The target is large ribosomal subunit protein bL21 from unclassified Planctomycetota.

Target sequence: MYAVVDINSRQYIVEEGQRLLVDLQQDSPGESVEFDRVLLLGGQDDGTVVGKPTIEGAKVVADIVDHQRLKKIQVRTYKRRKNFRRHKGHRQPMTEVQISKIVTP

Starting nanobody, numbered sequentially along the chain: QVQLQESGGGLVQAGGSLRLSCAASGSDSIFDEMDWDRQAPGKQRELVATIDSDGDTDYADSVKGRFTISRDNAKNTVYLQMNSLKPEDTAVYYCNAERDYEGLPSGSYWGQGTQVTVSS

The two are predicted to dock like this:
């Protein structure tokens, strides 16, 4: 199961157990945050649920891991499927979160 | 639930070799990319090696020619063969796995790590 979630006007596709880098959140490391702008739920036996624009009652629960982006030391690689990855680090403040739960309605 | 479990770490003399394994469970499909990262005490986590689903690889300059990443898609497992080990390679080694969702940013799965200690 996966969700498309809107966080600070940016859309992410997430699965439970992933670590995700998002724009800076106000919550402290060790706290939880809920992202309630869920646009789509997929990968379920019941098929895909699409929001209008959001799915009422759906949310993504995440734990705050850190407020500084850990830069990957990039080994340069070019592939079509990887064109959507961020290969260079951002200098802007970011928050790393751990996706703990995708709550369905 | 997707879970990554690293193994194969330990204590080794400089110049020696180790082979790390990372098995992914809880997924019926292979991952588009699997990586090895490492973190030494007091240092930032750094990318060591990457391998995609087609078997294409890349390495950090500090490990080129000494480390080899490989994968077994049938076992959903990634390996890191580490040869000619140096004390500077001492770190906790983490695997991570990603799916490529074209058009949208996504996250990754991380293991708990395995300690590698290289003595002089």
């Amino acid at each position: 199961m996966y969700a498309v979630v809107d966080i600070n006007s940016r859309q992410y596709i997430v699965e439970e157990g992933q670590r995700l880098l998002v724009d800076l959140q106000q919550d402290s490391p060790g706290e939880s945050v809920e992202f309630d702008r869920v646009l789509l739920l997929g990968g379920q036996d019941d098929g895909t649920v699409v929001g209008k624009p959001t799915i009422e009652g759906a949310k993504v629960v995440a734990d705050i891991v850190d407020h500084q982006r850990l830069k990957k030391i990039q080994v340069r690689t070019y592939k079509r499927r990887k064109n959507f990855r961020r290969h260079k680090g951002h200098r802007q403040p970011m928050t790393e979160v751990q996706i703990s739960k995708i709550v369905t309605p | 639930q997707v879970q990554l479990q690293e193994s194969g770490g330990g204590l080794v003399q400089a110049g020696g070799s180790l082979r790390l394994s990372c098995a992914a469970s809880g997924s019926d499909s292979i991952f588009d990319e699997m990586d090895w990262d490492r973190q030494a005490p007091g240092k930032q986590r750094e990318l060591v090696a990457t391998i995609d689903s087609d078997g294409d690889t890349d390495y950090a300059d500090s490990v080129k020619g000494r480390f080899t990443i490989s994968r077994d898609n049938a076992k959903n497992t990634v390996y890191l063969q580490m040869n000619s080990l140096k004390p500077e390679d001492t770190a906790v080694y983490y695997c991570n796995a990603e799916r490529d969702y074209e058009g949208l940013p996504s996250g990754s799965y991380w293991g708990q790590g395995t300690q590698v200690t290289v003595s002089s």

All structures and binding effects described here are computer predictions, not measurements.

The first trial makes the substitutions E33Q, D52W, E102W and S106L in the starting nanobody, and predicted binding is much weaker. The binder's S106, in CDR3, originally hydrogen-bonds to target Q18 and the backbone of I13, while D52, in CDR2, forms a salt bridge with target K79. Leucine lacks the hydroxyl and tryptophan the charge, so either loss may contribute. The variant has no reliable bound structure, and the starting design remains the template, the best design so far on which each trial builds.

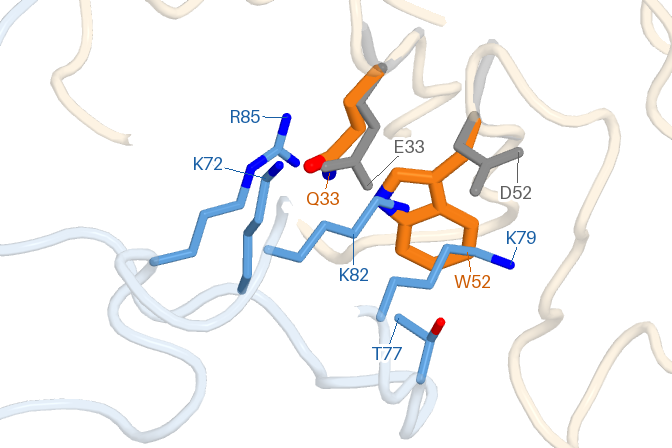
D52W and E33Q are overlaid on the template near target K72, K79 and R85, with old side chains gray, new ones orange and target residues blue. Throughout, dashed lines are the polar contacts of just the one model drawn; some don't hold up in repeat predictions, and the text doesn't count them.

Trial 2 combines E33Q, E98K and Y109L. Predicted binding weakens sharply. Of the replaced residues, only Y109 is in steady contact: it lies against target E15, G17 and Q18 and hydrogen-bonds to E15 and the backbone of E16. Leucine offers neither a flat ring nor a hydroxyl, a plausible reason why the model can no longer place the binder with confidence.

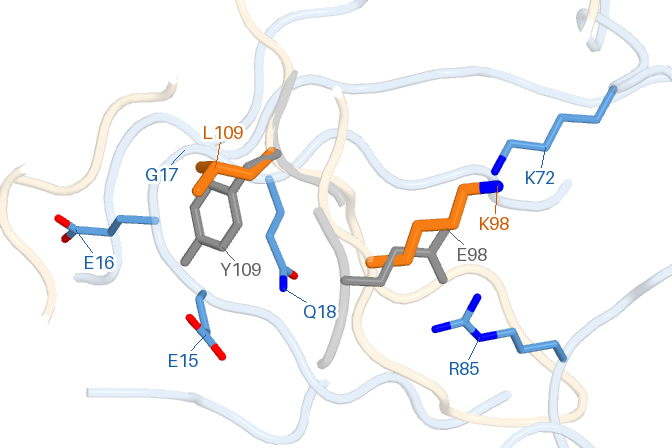
Y109L and E98K are overlaid on the template, with target E15 to Q18, K72 and R85.

With D52P, G103S and Y109H, trial 3 gives far weaker predicted binding. Histidine keeps a polar ring at position 109, but it is shorter than tyrosine and may not reach the same partners at target E15 and E16. Proline meanwhile removes the charge that pairs with target K79 and restricts the CDR2 backbone.

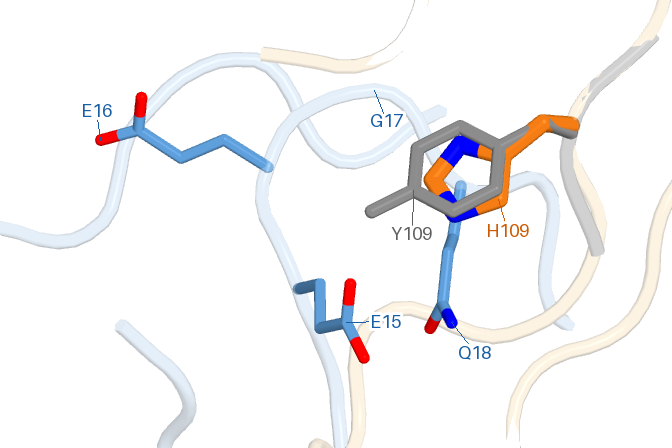
Y109H is laid onto the template beside target E15, E16, G17 and Q18.

Trial 4 introduces D52E, S53G, G103A and S108H, and predicted binding falls steeply. The binder's S108 hydrogen-bonds to target R19 from backbone to backbone, which histidine could in principle also do, and glutamate preserves the charge at position 52. Added bulk or altered loop flexibility may matter, but the contacts offer no clear explanation.

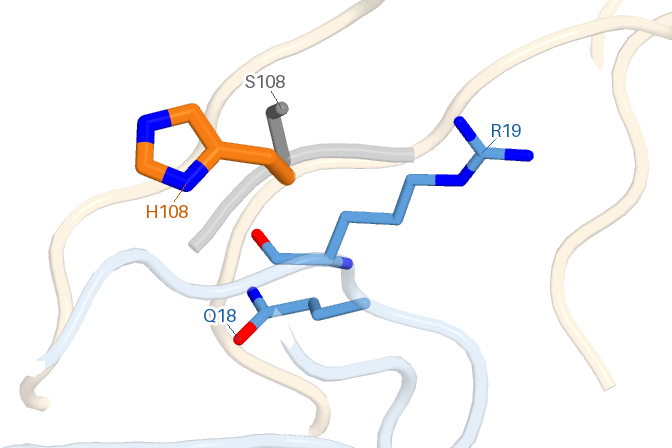
S108H is laid onto the template next to target Q18 and R19.

In trial 5, D52Q, E102Y and Y109G leave predicted binding much weaker. Glycine removes the whole side chain that covers the target's E15 to Q18 segment, and neutral glutamine cannot keep the salt bridge to target K79. The new tyrosine occupies a position with no lasting contact in the template, so it is unlikely to stand in for the lost one.

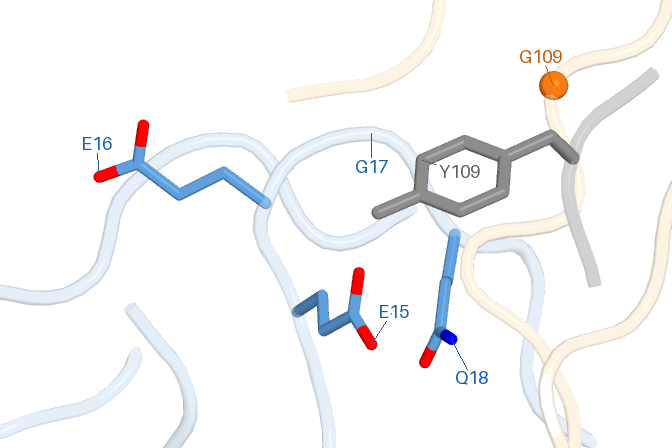
Y109G is superimposed on the template at target E15 to Q18.

Y59V, L104F and G107S make up trial 6, for which predicted binding is far weaker. In the template, L104 rests on target I13 and the backbone of G107 hydrogen-bonds to target Q18, whereas Y59 has no steady partner. A rigid phenyl ring may fit I13 less well than leucine, and a side chain at 107 may disturb the close approach that glycine allows.

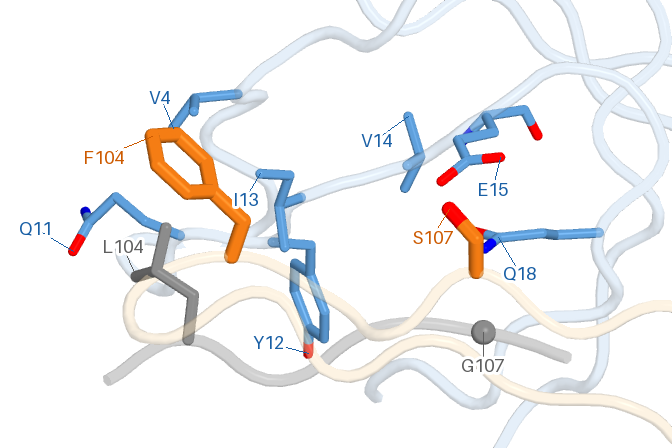
L104F and G107S are overlaid on the template among target V4, Y12, I13 and Q18.

Trial 7 tests G103I, G107A and Y109S. The result is a large drop in predicted binding. Serine retains a hydroxyl at 109, but without the ring that carries it toward target E15 and E16. Replacing both glycines also narrows the conformations open to CDR3, so lost contacts and loop strain are both possible causes.

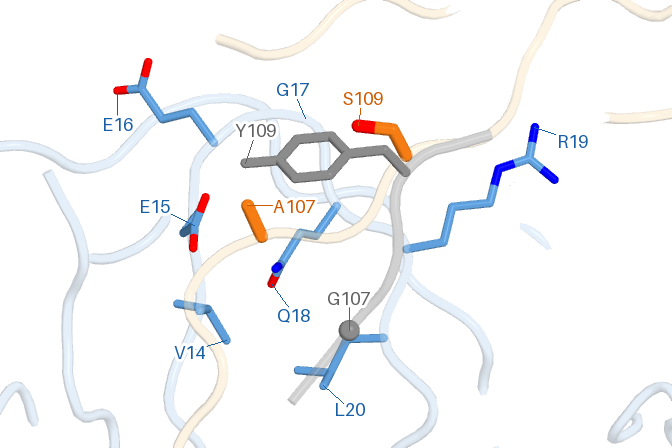
Y109S and G107A are shown on the template's pose along target V14 to L20.

The substitutions of trial 8, E33Q, D52K and L104A, greatly weaken predicted binding. Alanine gives up most of the hydrophobic surface that L104 presents to target I13. Lysine at 52 would put a positive charge beside target K79, turning an attraction into a likely repulsion. The trial does not separate these effects.

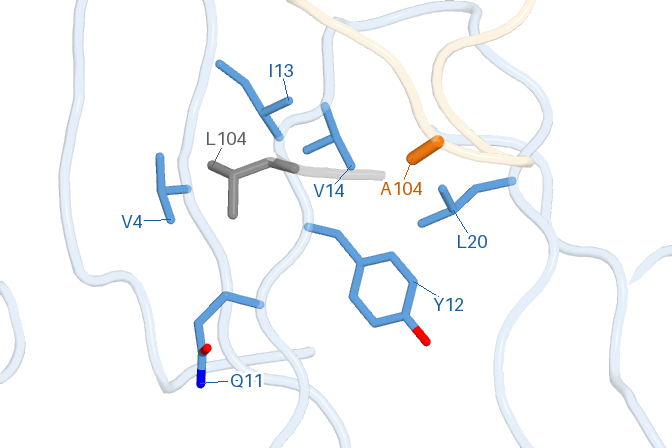
L104A is overlaid on the template near target V4, I13 and L20.

Trial 9 brings together T50I, G103K and Y109F, and predicted binding is much weaker. Phenylalanine keeps the ring at 109 but lacks the hydroxyl, which suggests that the hydrogen bonds to target E15 and E16 matter alongside packing. That inference is tentative: although T50 and G103 make no steady contact, replacing them could reshape the loops.

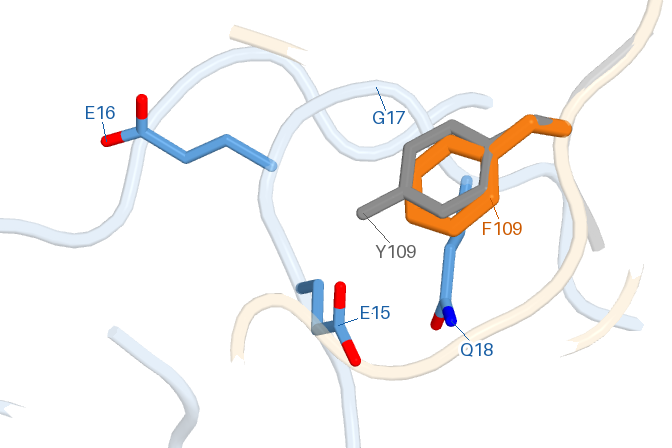
Y109F is superimposed on the template against target E15, E16, G17 and Q18.

For S53E, D58W and E98F in trial 10, predicted binding lies far below the template's. None of the original residues touches the target consistently, and the variant has no dependable bound structure, so the contacts leave this loss unexplained.

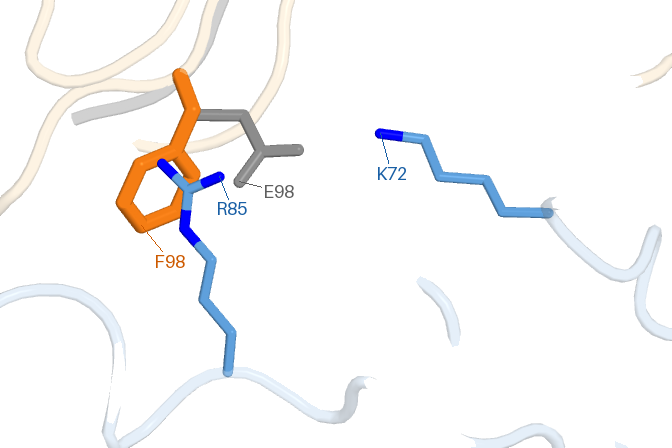
E98F is laid onto the template with target K72 and R85.

Trial 11 carries Y59W, R99S and G103R. Predicted binding becomes much weaker. The binder's R99 forms a salt bridge with target E15, the same carboxylate that Y101 and Y109 engage, and serine cannot supply that charge. This is the most visible loss, and an arginine added at 103 does not rescue the design.

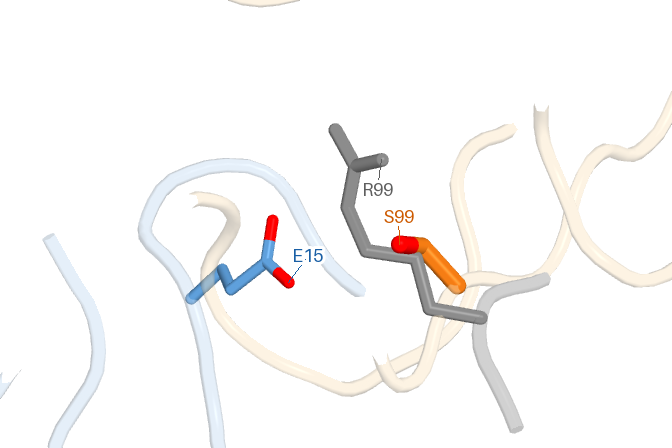
R99S is overlaid on the template opposite target E15.

Trial 12 combines Y101W, P105M and S106T, and predicted binding is stronger. W101 gives up the tyrosine's contacts with target E15, keeps I13 and also packs against Y2, as might suit its broader ring. M105, like the proline, lies on target Y12 and keeps the backbone hydrogen bond with I13. T106 loses the bond to target Q18 but still packs against I13 and hydrogen-bonds to its backbone. Better coverage of this hydrophobic patch may outweigh the lost polar contacts, though no single substitution can be credited. All three pass into the new template.

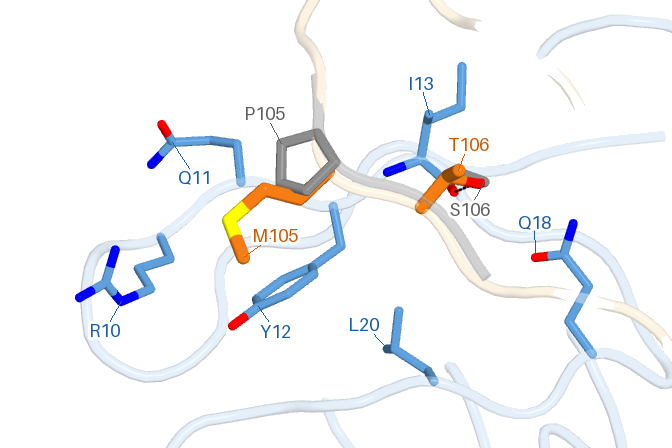
P105M and S106T are shown with target Y12, I13, Q18 and L20.

In trial 13, D35Y, N96D and G107P make predicted binding far weaker. In the current template, D35 forms salt bridges with target K72 and R76, N96 hydrogen-bonds to K72, and G107 only grazes target I13 and Q18 to L20. Tyrosine removes the charge at 35, while proline lacks a backbone NH and could distort the loop between the hydrogen-bonding residues T106 and S108. With no trustworthy structure for the variant, the cause stays open.

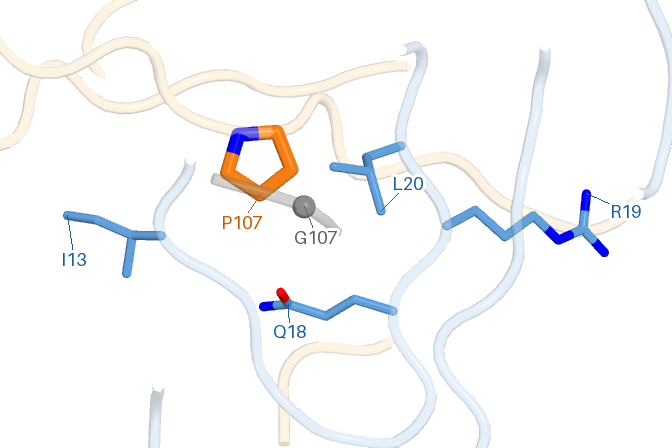
G107P appears beside target I13, Q18, R19 and L20.

Trial 14 applies I30S, D56S, W101Y and T106G. Predicted binding is weaker. The restored tyrosine touches target I13 but not Y2, and G106 loses the hydrogen bond to the I13 backbone, merely brushing I13 and L20. Position 30 stays out of contact, and S56 only skims target R76 and R80. The binder shifts: L104 gains packing with target V4 and M105 a backbone hydrogen bond with target Q11, while Y109 loses its packing on target E15. The gains apparently do not repay the losses, and the template keeps W101 and T106.

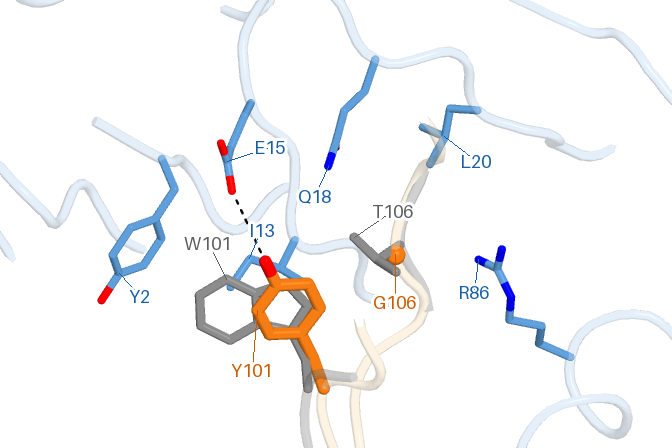
W101Y and T106G are shown with target Y2, I13, E15 and L20.

With D28N, E33Y, D35N and D56S, trial 15 strengthens predicted binding. This happens even though the salt bridges from binder E33 to target R80 and from D35 to target K72 and R76 disappear. The binder settles differently, with N35 lightly touching target Y78 and the other new residues making no steady contact. Direct contacts do not explain the gain. Removing four acids may ease repulsion within the binder or lower the cost of shedding water. The variant becomes the template, and its tolerance of a neutral residue at 35 suggests that losing that charge is not enough to explain trial 13.

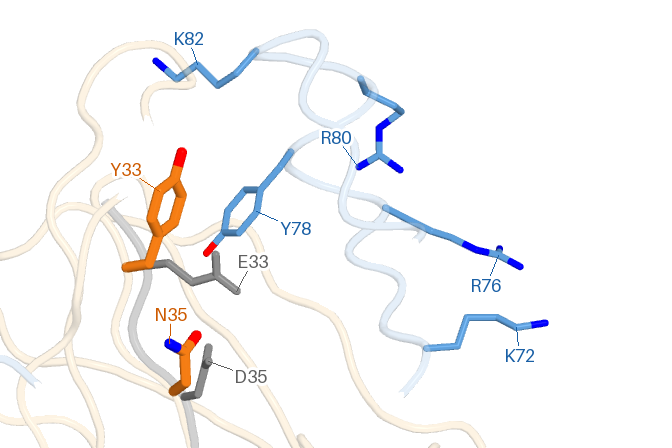
E33Y and D35N are shown with target K72, R76, Y78 and R80.

Trial 16 adds I30N, D52S and E102R, and stronger predicted binding follows. None of these positions holds a steady contact before or after, since D52 no longer pairs with target K79 in this template. Elsewhere, the binder's R99 gains packing against target E15. The benefit may be indirect, through loop conformation or a more positive charge near the target's E15 and E16. All three substitutions are carried forward.

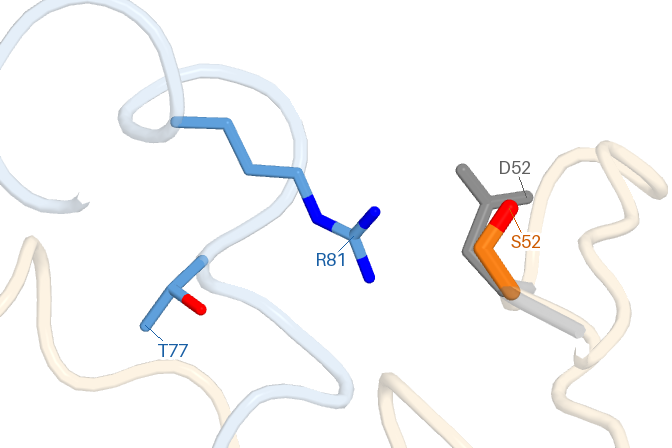
D52S is shown with target T77 and R81.

D58W, E98F, M105Y and Y109H, in trial 17, weaken predicted binding severely. The template's E98 now forms a salt bridge with target R76, which phenylalanine cannot maintain. Tyrosine places a rigid ring where the flexible M105 meets target Y12, and histidine shortens the side chain that reaches target E15 and E16. Any of these could contribute, and the template is unchanged.

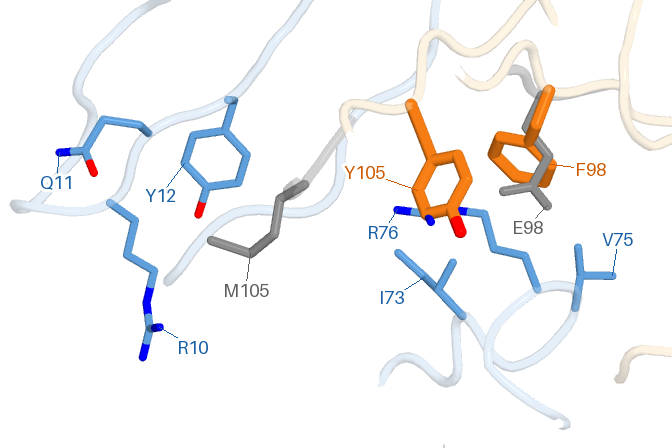
M105Y and E98F are overlaid on the template near target Y12, V75 and R76.

Trial 18 tests Y33Q, M105W and T106Y. Predicted binding is much weaker. Y33 has no steady partner, but M105 and T106 both hydrogen-bond to the backbone of target I13, holding CDR3 close to that strand. Large aromatic side chains probably crowd this close approach, although the variant's placement is too uncertain to confirm it.

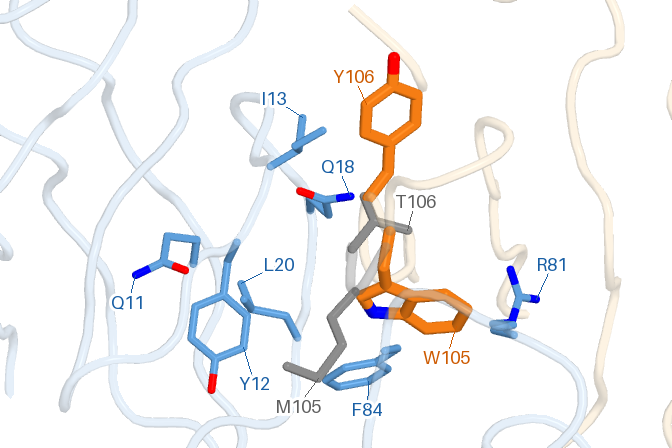
M105W and T106Y appear with target Y12, I13, Q18 and L20.

In trial 19, N28D, E98S and Y109R bring a large loss of predicted binding. Serine forfeits the salt bridge to target R76, and aspartate returns a negative charge where N28 grazes target E15. Arginine at 109 might pair with E15, but it is unlikely to reproduce the tyrosine's fit over target G17 and Q18.

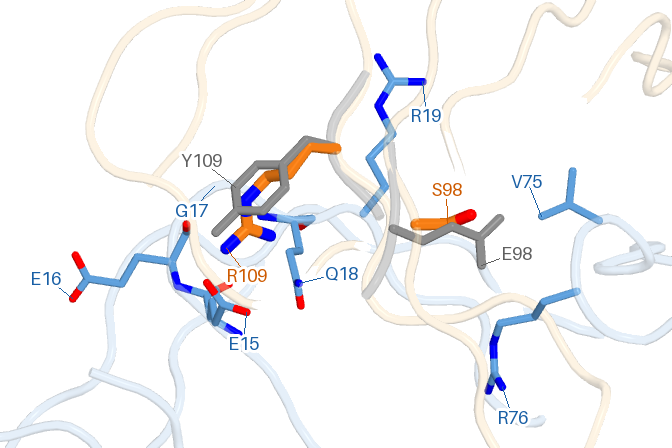
Y109R and E98S are laid onto the template with target E15 to R19, V75 and R76.

The best design overall is that of trial 16, which has a confidently modelled interface and far stronger predicted binding than the start. It carries D28N, I30N, E33Y, D35N, D52S, D56S, Y101W, E102R, P105M and S106T.

Final sequence: QVQLQESGGGLVQAGGSLRLSCAASGSNSNFDYMNWDRQAPGKQRELVATISSDGSTDYADSVKGRFTISRDNAKNTVYLQMNSLKPEDTAVYYCNAERDWRGLMTGSYWGQGTQVTVSS

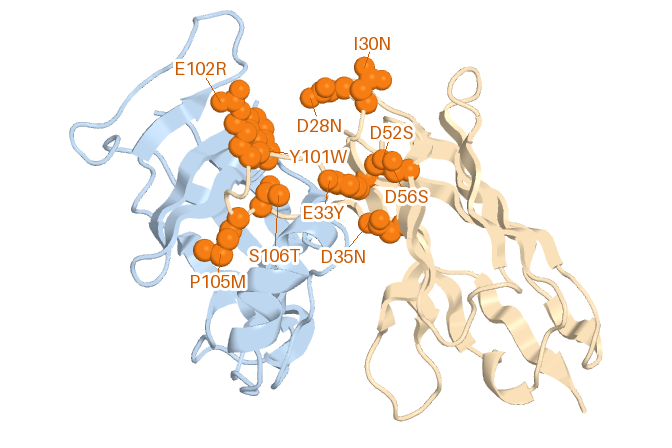
The whole final complex is shown with the target pale blue, the binder pale orange and the side chains that differ from the start as orange spheres.

The predictions favor a binder whose CDR3 lies closely along the target's strands. At the hydrophobic patch of target Y2, Y12 and I13, they favor a broad aromatic ring at binder position 101, leucine at 104, a nonaromatic hydrophobic residue such as methionine at 105, and a small hydroxyl-bearing residue at 106. Backbone hydrogen bonds join binder M105 to target I13 and S108 to target R19, with glycine preferred at 107.

Around target E15 to Q18, the preference is for tyrosine at binder position 109, offering both ring and hydroxyl, and arginine at 99 to pair with E15. An acid at 98 pairs with target R76. The framework also contributes: Q1 rests on target E16, W110 lies against target R19, and R45 forms a salt bridge with target E96 despite the nearby like charge of R19.

The predictions disfavor variants that replace Y109, G107, L104, G103, R99 or E98, put an aromatic ring at 105, or put a bulky residue or glycine at 106. They favor fewer acids in CDR1 and CDR2, provided the CDR3 contacts are preserved. Because every trial changes several residues, these preferences are inferred from combinations, not established one position at a time.